The binder, a nanobody, covers a largely helical surface of an HxlR family transcriptional regulator from Halobacteria, where aromatic rings and small alanines lie alongside a few acidic side chains.

Target sequence: MNRSDETESPQTPEQSTAAPPDLDSHAVVEAHLDLLDDVPHIDETPEELHTTVCELLDLVTNAHAMAILYFLFCERRPVRFNELEDATGATPKVLSERLTELTDAELVSRHSYDEIPPHVEYEPTQKAKELDPAFQFLYAWAARYDLD

Starting nanobody: EVQLVESGGGLVQPGGSLRLSCAASGFKFSLFELYWVRQAPGKGLEWVATIPAFINVTYYVDSVKGRFTISRDNAKKSLYLQMNSLRAEDTAVYYCARALYPGHGDRRSVDSIAYRGQGTLVTVSS

Folding the sequences together gives this model.
Amino acid sequence: MNRSDETESPQTPEQSTAAPPDLDSHAVVEAHLDLLDDVPHIDETPEELHTTVCELLDLVTNAHAMAILYFLFCERRPVRFNELEDATGATPKVLSERLTELTDAELVSRHSYDEIPPHVEYEPTQKAKELDPAFQFLYAWAARYDLD
Amino acid sequence: EVQLVESGGGLVQPGGSLRLSCAASGFKFSLFELYWVRQAPGKGLEWVATIPAFINVTYYVDSVKGRFTISRDNAKKSLYLQMNSLRAEDTAVYYCARALYPGHGDRRSVDSIAYRGQGTLVTVSS
Repeated sequence: MNRSDETESPQTPEQSTAAPPDLDSHAVVEAHLDLLDDVPHIDETPEELHTTVCELLDLVTNAHAMAILYFLFCERRPVRFNELEDATGATPKVLSERLTELTDAELVSRHSYDEIPPHVEYEPTQKAKELDPAFQFLYAWAARYDLD
Repeated sequence: EVQLVESGGGLVQPGGSLRLSCAASGFKFSLFELYWVRQAPGKGLEWVATIPAFINVTYYVDSVKGRFTISRDNAKKSLYLQMNSLRAEDTAVYYCARALYPGHGDRRSVDSIAYRGQGTLVTVSS
């Protein structure tokens, strides 16, 4: 008995997908939060929290936004604009717009150095780093399941 | 089941070239960061090159930079290593490898590797 599609999925469903475990999502979230230094403060209504999640999803699904974050997480150092251009394939205009949006949302930090010519570097914030496990979980989920 | 099958190894003179291929099956190829690693006789496993899933940057151990090029063809589920200007110290069994999880991994280390193939021997000798 298995209403999950792991064994009948159009994916090539080899050994990876026995029936999925019954996950207690509250316990998973609590375990993640215990790894952080801070206890979250939940003063918002459920509607406000839902809105924030939807705004996050809109932001990270814009062209190149996830590729920018992916590259920043992997480089583990501040990077320059041209490195992001090369890694993402974005045009300078689109990349500048995405970086502004990510910086405004405090997912990316922009650092300007006093040089001639001045140079600018980018790195992920702690706020963004706290999202990385969620993104990795989505990729792991997508490796197990399809939507079509 | 995850399968990775390397080919293209052989005997080559110093300064020569080889192209290694890796045929992959049993997983969503395009979602995974892929690697070439090698093991010289009597030595441990050494990371050689990484090609990420979602960005256009490739990474190489310093000893092969400028001589080796990693590439992938997601439609053919294949990974490649073009090796030029080969040296005796490149003699090793070369393995195609995949990260344990999709997404990003440690781009410059063997620690992220969960699966590898049987290997293909490259011998660089006069």

Numbering is sequential along each chain and follows no antibody scheme. Initially, CDR1 meets target A142, A143 and D146, CDR2 lies around Y70, F71 and A87, and CDR3 reaches Y70, Q136 and Y139. All structures and binding outcomes here are computed, not measured.

## Mutant 1

K28Y in CDR1, F54Y in CDR2, and G103Y and H104V in CDR3 are together predicted to impair binding. The mutant cannot be placed reliably. Plausible costs are the binder's K28 salt bridge to target D146 and its H104 hydrogen bonds to target D132 and Q136.

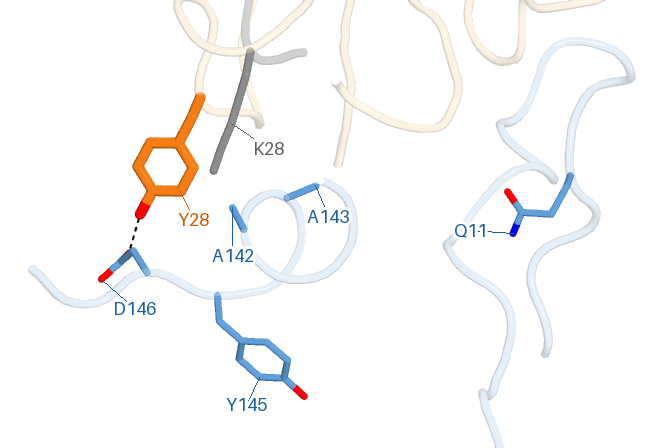
K28Y, old side chain gray and new orange, with target A142, A143, Y145 and D146 in blue. Dashes in these pictures mark polar contacts in a single prediction; only those that persist from model to model count as bonds in the text.

## Mutant 2

With G103F and I113V in CDR3, the modelled interface improves, and both swaps are kept. Glycine offers only a backbone hydrogen bond to target Y70. In a shifted pose, phenylalanine nestles among target M66, Y70, F73, F135, Q136 and Y139, probably burying nonpolar surface. Binder position 113 makes no lasting contact either way, though the swaps are not tested separately.

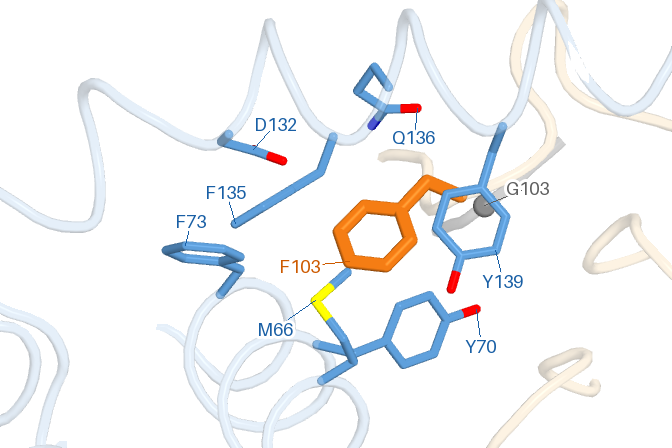
G103F with target M66, Y70, F73, F135, Q136 and Y139.

## Mutant 3

Y59H in CDR2 joins L100K and H104Y in CDR3, and computed binding goes down sharply. Beforehand, binder Y59 hydrogen-bonds to target E75, while H104 and L100 make little or no contact. The shorter histidine may miss E75, but no dependable structure confirms this.

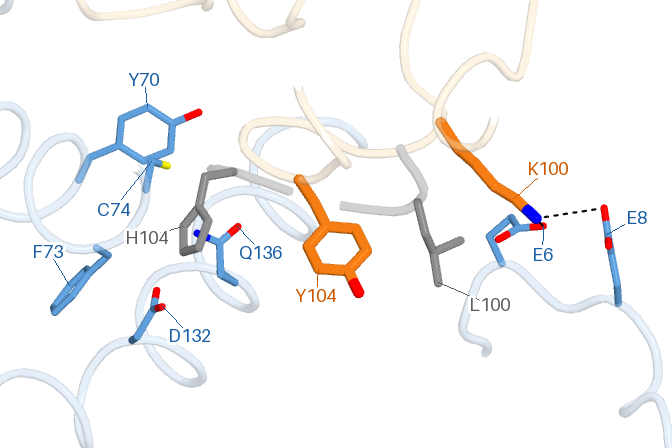
H104Y and L100K with target E6, E8, Y70, C74 and Q136.

## Mutant 4

For I55W and Y59K in CDR2 with R107Y in CDR3, the predicted effect is strongly negative, and the binder's placement is uncertain. Tryptophan may be too bulky where I55 fits against target A67, Y70, F71 and A87. The other swaps replace hydrogen-bond partners of target E75 and Y70.

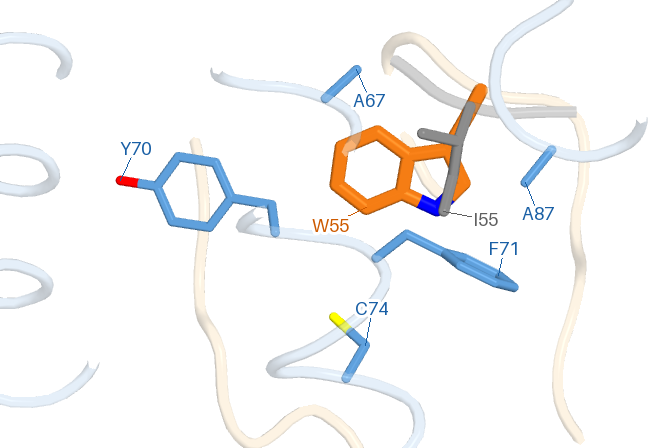
I55W with target A67, Y70, F71 and A87.

## Mutant 5

The mutant carrying K28W, H104N and R107F is predicted to bind much more weakly. Its contacts are unresolved, but tryptophan lacks the charge that pairs binder K28 with target D146, and a phenylalanine side chain cannot hydrogen-bond to target Y70.

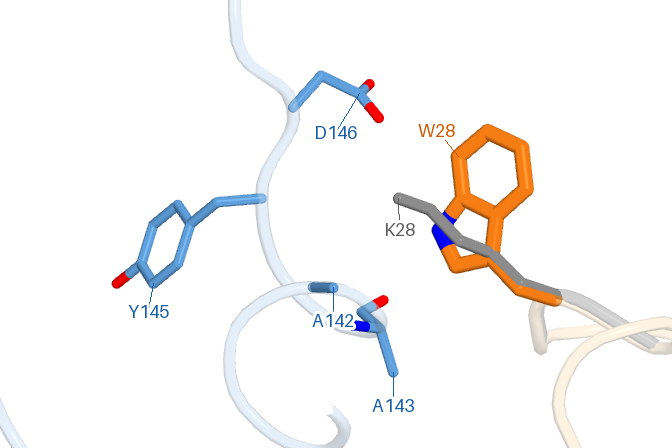
K28W laid onto the earlier pose, with target A142, A143, Y145 and D146.

## Mutant 6

A53P in CDR2, with L100Y and R107P in CDR3, is predicted to improve binding greatly, and all three swaps carry forward. Binder P53 rests against target Y70, which alanine only grazes. P107 keeps arginine's contact with target C74 but gives up Y70, while position 100 has no stable contact before or after. Elsewhere, binder D106 gains target R76, and R108 loses a salt bridge to target E75. The prolines may hold their loops in suitable shapes, although no swap is isolated.

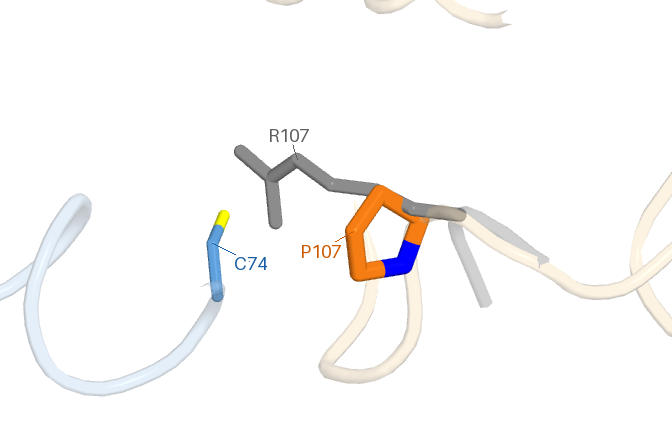
R107P beside target C74, with the old binder laid onto the new pose.

## Mutant 7

After L31Y in CDR1, I55V in CDR2 and A114G in CDR3, the modelled interface deteriorates. Tyrosine adds target A142 to leucine's A143 contact, the smaller valine trades target F71 for A87, and glycine loses a faint touch on target P13. Losing the F71 ring may matter, as may glycine's flexibility.

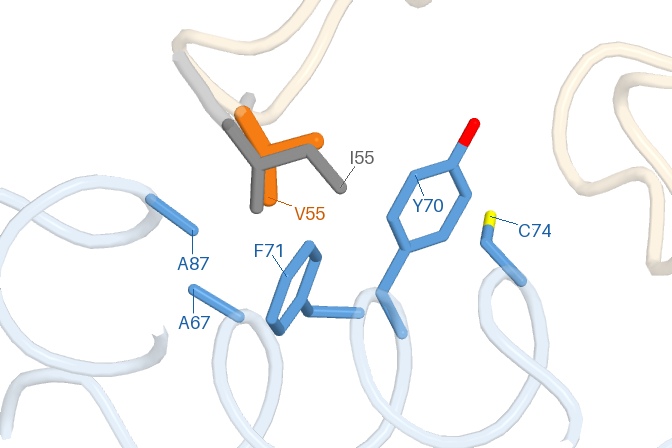
I55V with target A67, Y70, F71 and A87.

## Mutant 8

When I55L accompanies the CDR3 swaps Y101L, D111E and S112N, computed binding goes up, making this the best design so far. Binder L55 retains target A67, Y70 and F71. Position 101 moves from target A140 to L23 and Q136, and binder H104 settles against Q136 too. Positions 111 and 112 stay out of contact. The new leucine-to-leucine contact may help, but credit belongs to the set.

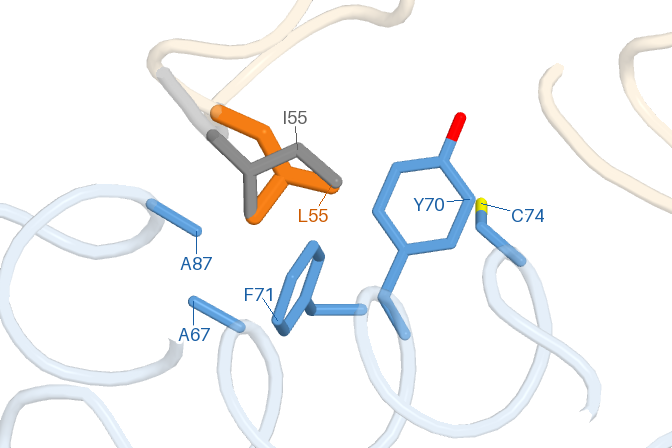
I55L with target A67, Y70, F71 and A87.

## Mutant 9

Combining P53L, L55K and V57L in CDR2 with H104N has a large negative predicted effect, and no trustworthy pose emerges. The original CDR2 residues cover target A67, Y70, F71 and A87, a mostly nonpolar patch where burying lysine's charge is probably costly.

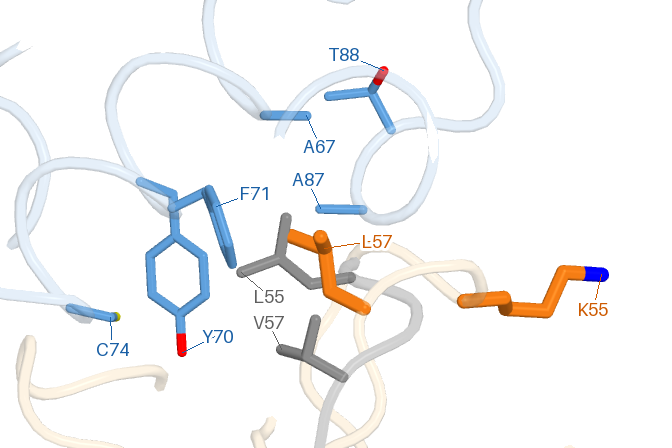
V57L and L55K with target A67, Y70, F71, A87 and T88.

## Mutant 10

With K28T and the CDR3 swap R108H, the nanobody is predicted to bind more weakly. In the best design so far, K28 and R108 form salt bridges with target D146 and E75 respectively, and both hydrogen-bond to the target backbone. The pose shifts, and their shorter replacements merely brush target A143 and C74, suggesting that reach and positive charge matter at one or both sites.

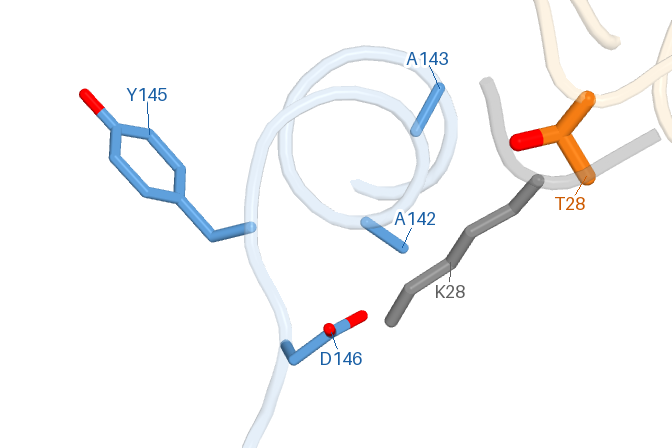
K28T with target A142, A143, Y145 and D146.

## Mutant 11

L31F and F32K in CDR1, together with L55F, make the modelled interface deteriorate markedly. Both CDR1 positions lose most or all contact with target A143. Binder F55 exchanges target A67 for C74 and A87, and in the altered pose binder E33 and P52 lose interactions with target Y70. Either loop could be responsible.

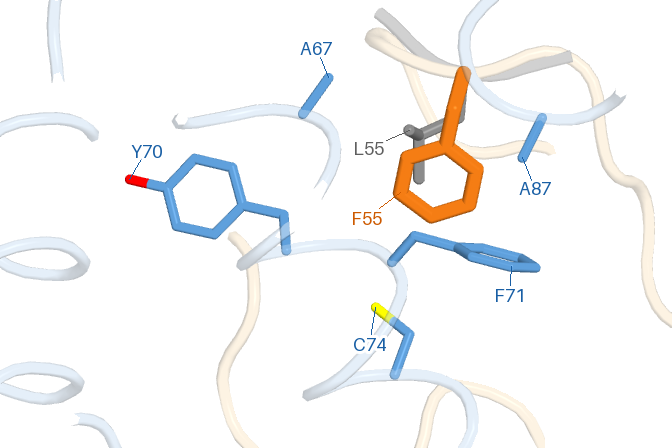
L55F with target A67, Y70, F71, C74 and A87.

## Mutant 12

L55V, V113I and A114G send computed binding down. Valine again reaches target A87 instead of F71, while neither CDR3 position holds the target before or after. As the binder shifts, its F54 and F103 gain contacts and its V57 and H104 lose some, so the cause is unclear.

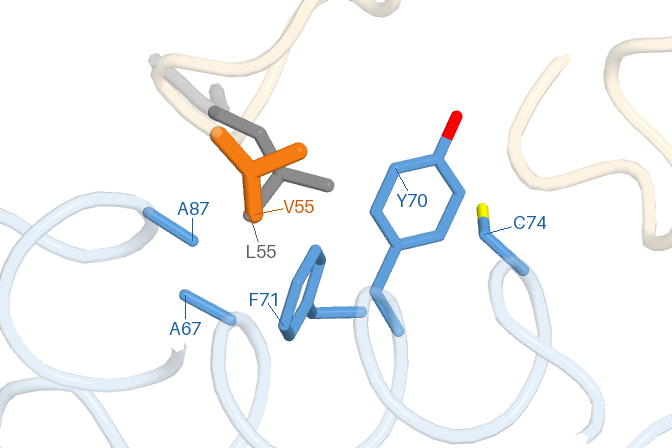
L55V with target A67, Y70, F71 and A87.

## Mutant 13

The pair F32L and R108N is predicted to impair binding severely. Leucine loses phenylalanine's contact with target A143, and asparagine keeps neither the salt bridge to target E75 nor the hydrogen bond to the C74 backbone. Both side chains may be too short. The pose also moves, loosening binder H104 and P107.

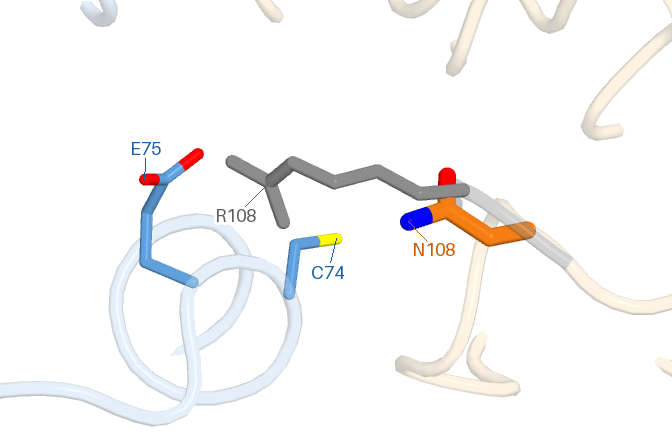
R108N with target C74 and E75.

## Mutant 14

With P53F and F54W in CDR2, computed binding falls steeply. Position 53 keeps target Y70 and adds Y139, while position 54 keeps target Y139 and adds M66, A67 and Y70. These added contacts do not explain the decline; crowding or the loss of proline's rigidity might.

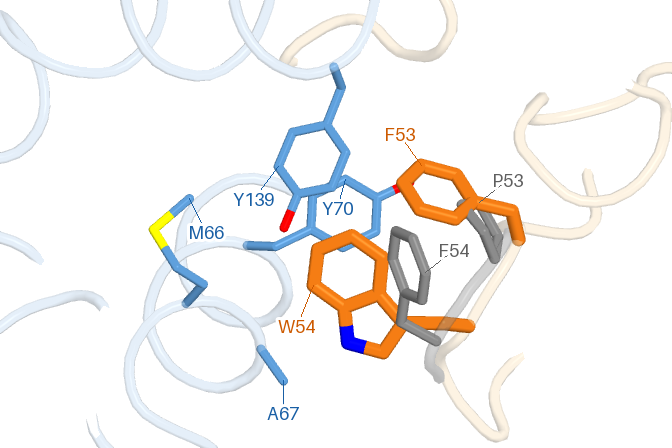
F54W and P53F with target M66, A67, Y70 and Y139.

## Mutant 15

Applied to the best design so far, L31Y, L55V and A114G have a negative predicted effect. As in mutant 7, tyrosine gains target A142 and valine loses F71. The pose changes, and binder N56 loses its hydrogen bond to the backbone of target D86. Binder G114 makes no stable contact but always accompanies V55, so their effects cannot be separated.

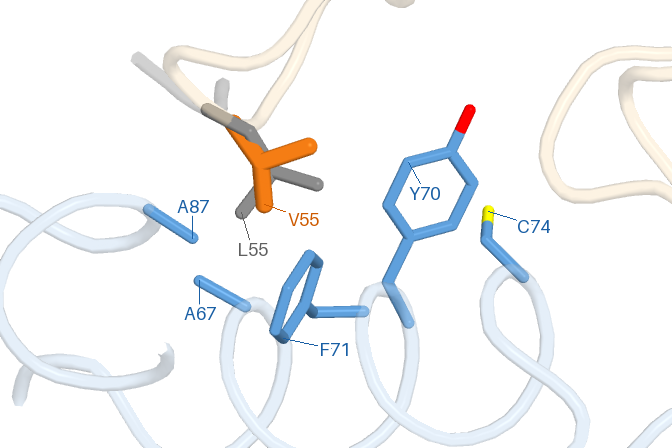
L55V beside target A67, Y70, F71, C74 and A87.

## Mutant 16

P52T in CDR2, with Y100H, P107L and R108N in CDR3, gives a nanobody predicted to bind far more weakly. Before the swaps, P52 contacts target Y70, Y100 lies against target P21 and L23, and P107 and R108 hold target C74 and E75. The new arrangement is uncertain, but removing two prolines and a charge may loosen both loops.

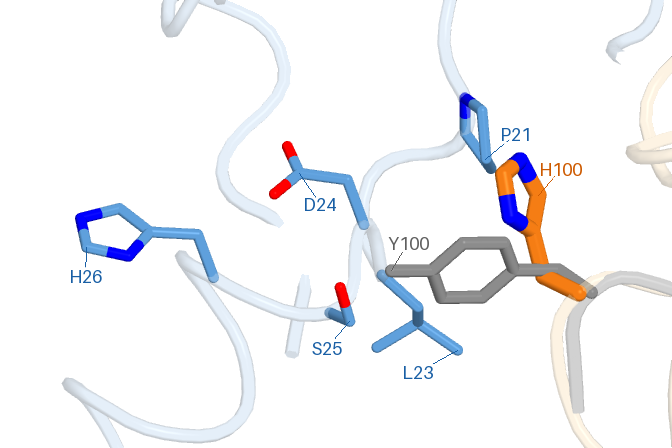
Y100H laid onto the earlier pose, with target P21, L23, D24, S25 and H26.

## What the predictions favor

The best design overall is mutant 8, carrying A53P, I55L, L100Y, Y101L, G103F, R107P, D111E, S112N and I113V. It is predicted to bind far more tightly than the starting nanobody, with moderate confidence in its modelled interface.

Final sequence: EVQLVESGGGLVQPGGSLRLSCAASGFKFSLFELYWVRQAPGKGLEWVATIPPFLNVTYYVDSVKGRFTISRDNAKKSLYLQMNSLRAEDTAVYYCARAYLPFHGDPRSVENVAYRGQGTLVTVSS

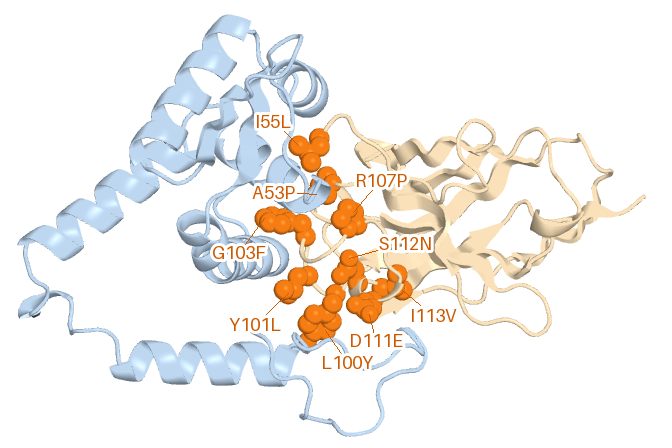
The final complex, target pale blue and binder pale orange, with side chains that differ from the start as orange spheres.

The predictions favor a nonpolar center: binder F103 against target Y70 and Y139, F54 against Y139, and a medium aliphatic side chain such as L55 reaching F71. They also favor prolines at binder positions 52, 53 and 107, L31 and F32 over target A143, and Y100 and L101 beside target L23. Around this center, long positive side chains at binder 28 and 108 pair with target D146 and E75, and binder Y59 hydrogen-bonds to E75.

Combinations that remove those polar partners, put lysine at binder 32 or 55, enlarge positions 53 to 55 with aromatic rings, or pair V55 with G114 fare worse. Every mutant carries several swaps, so each single-position preference remains an inference.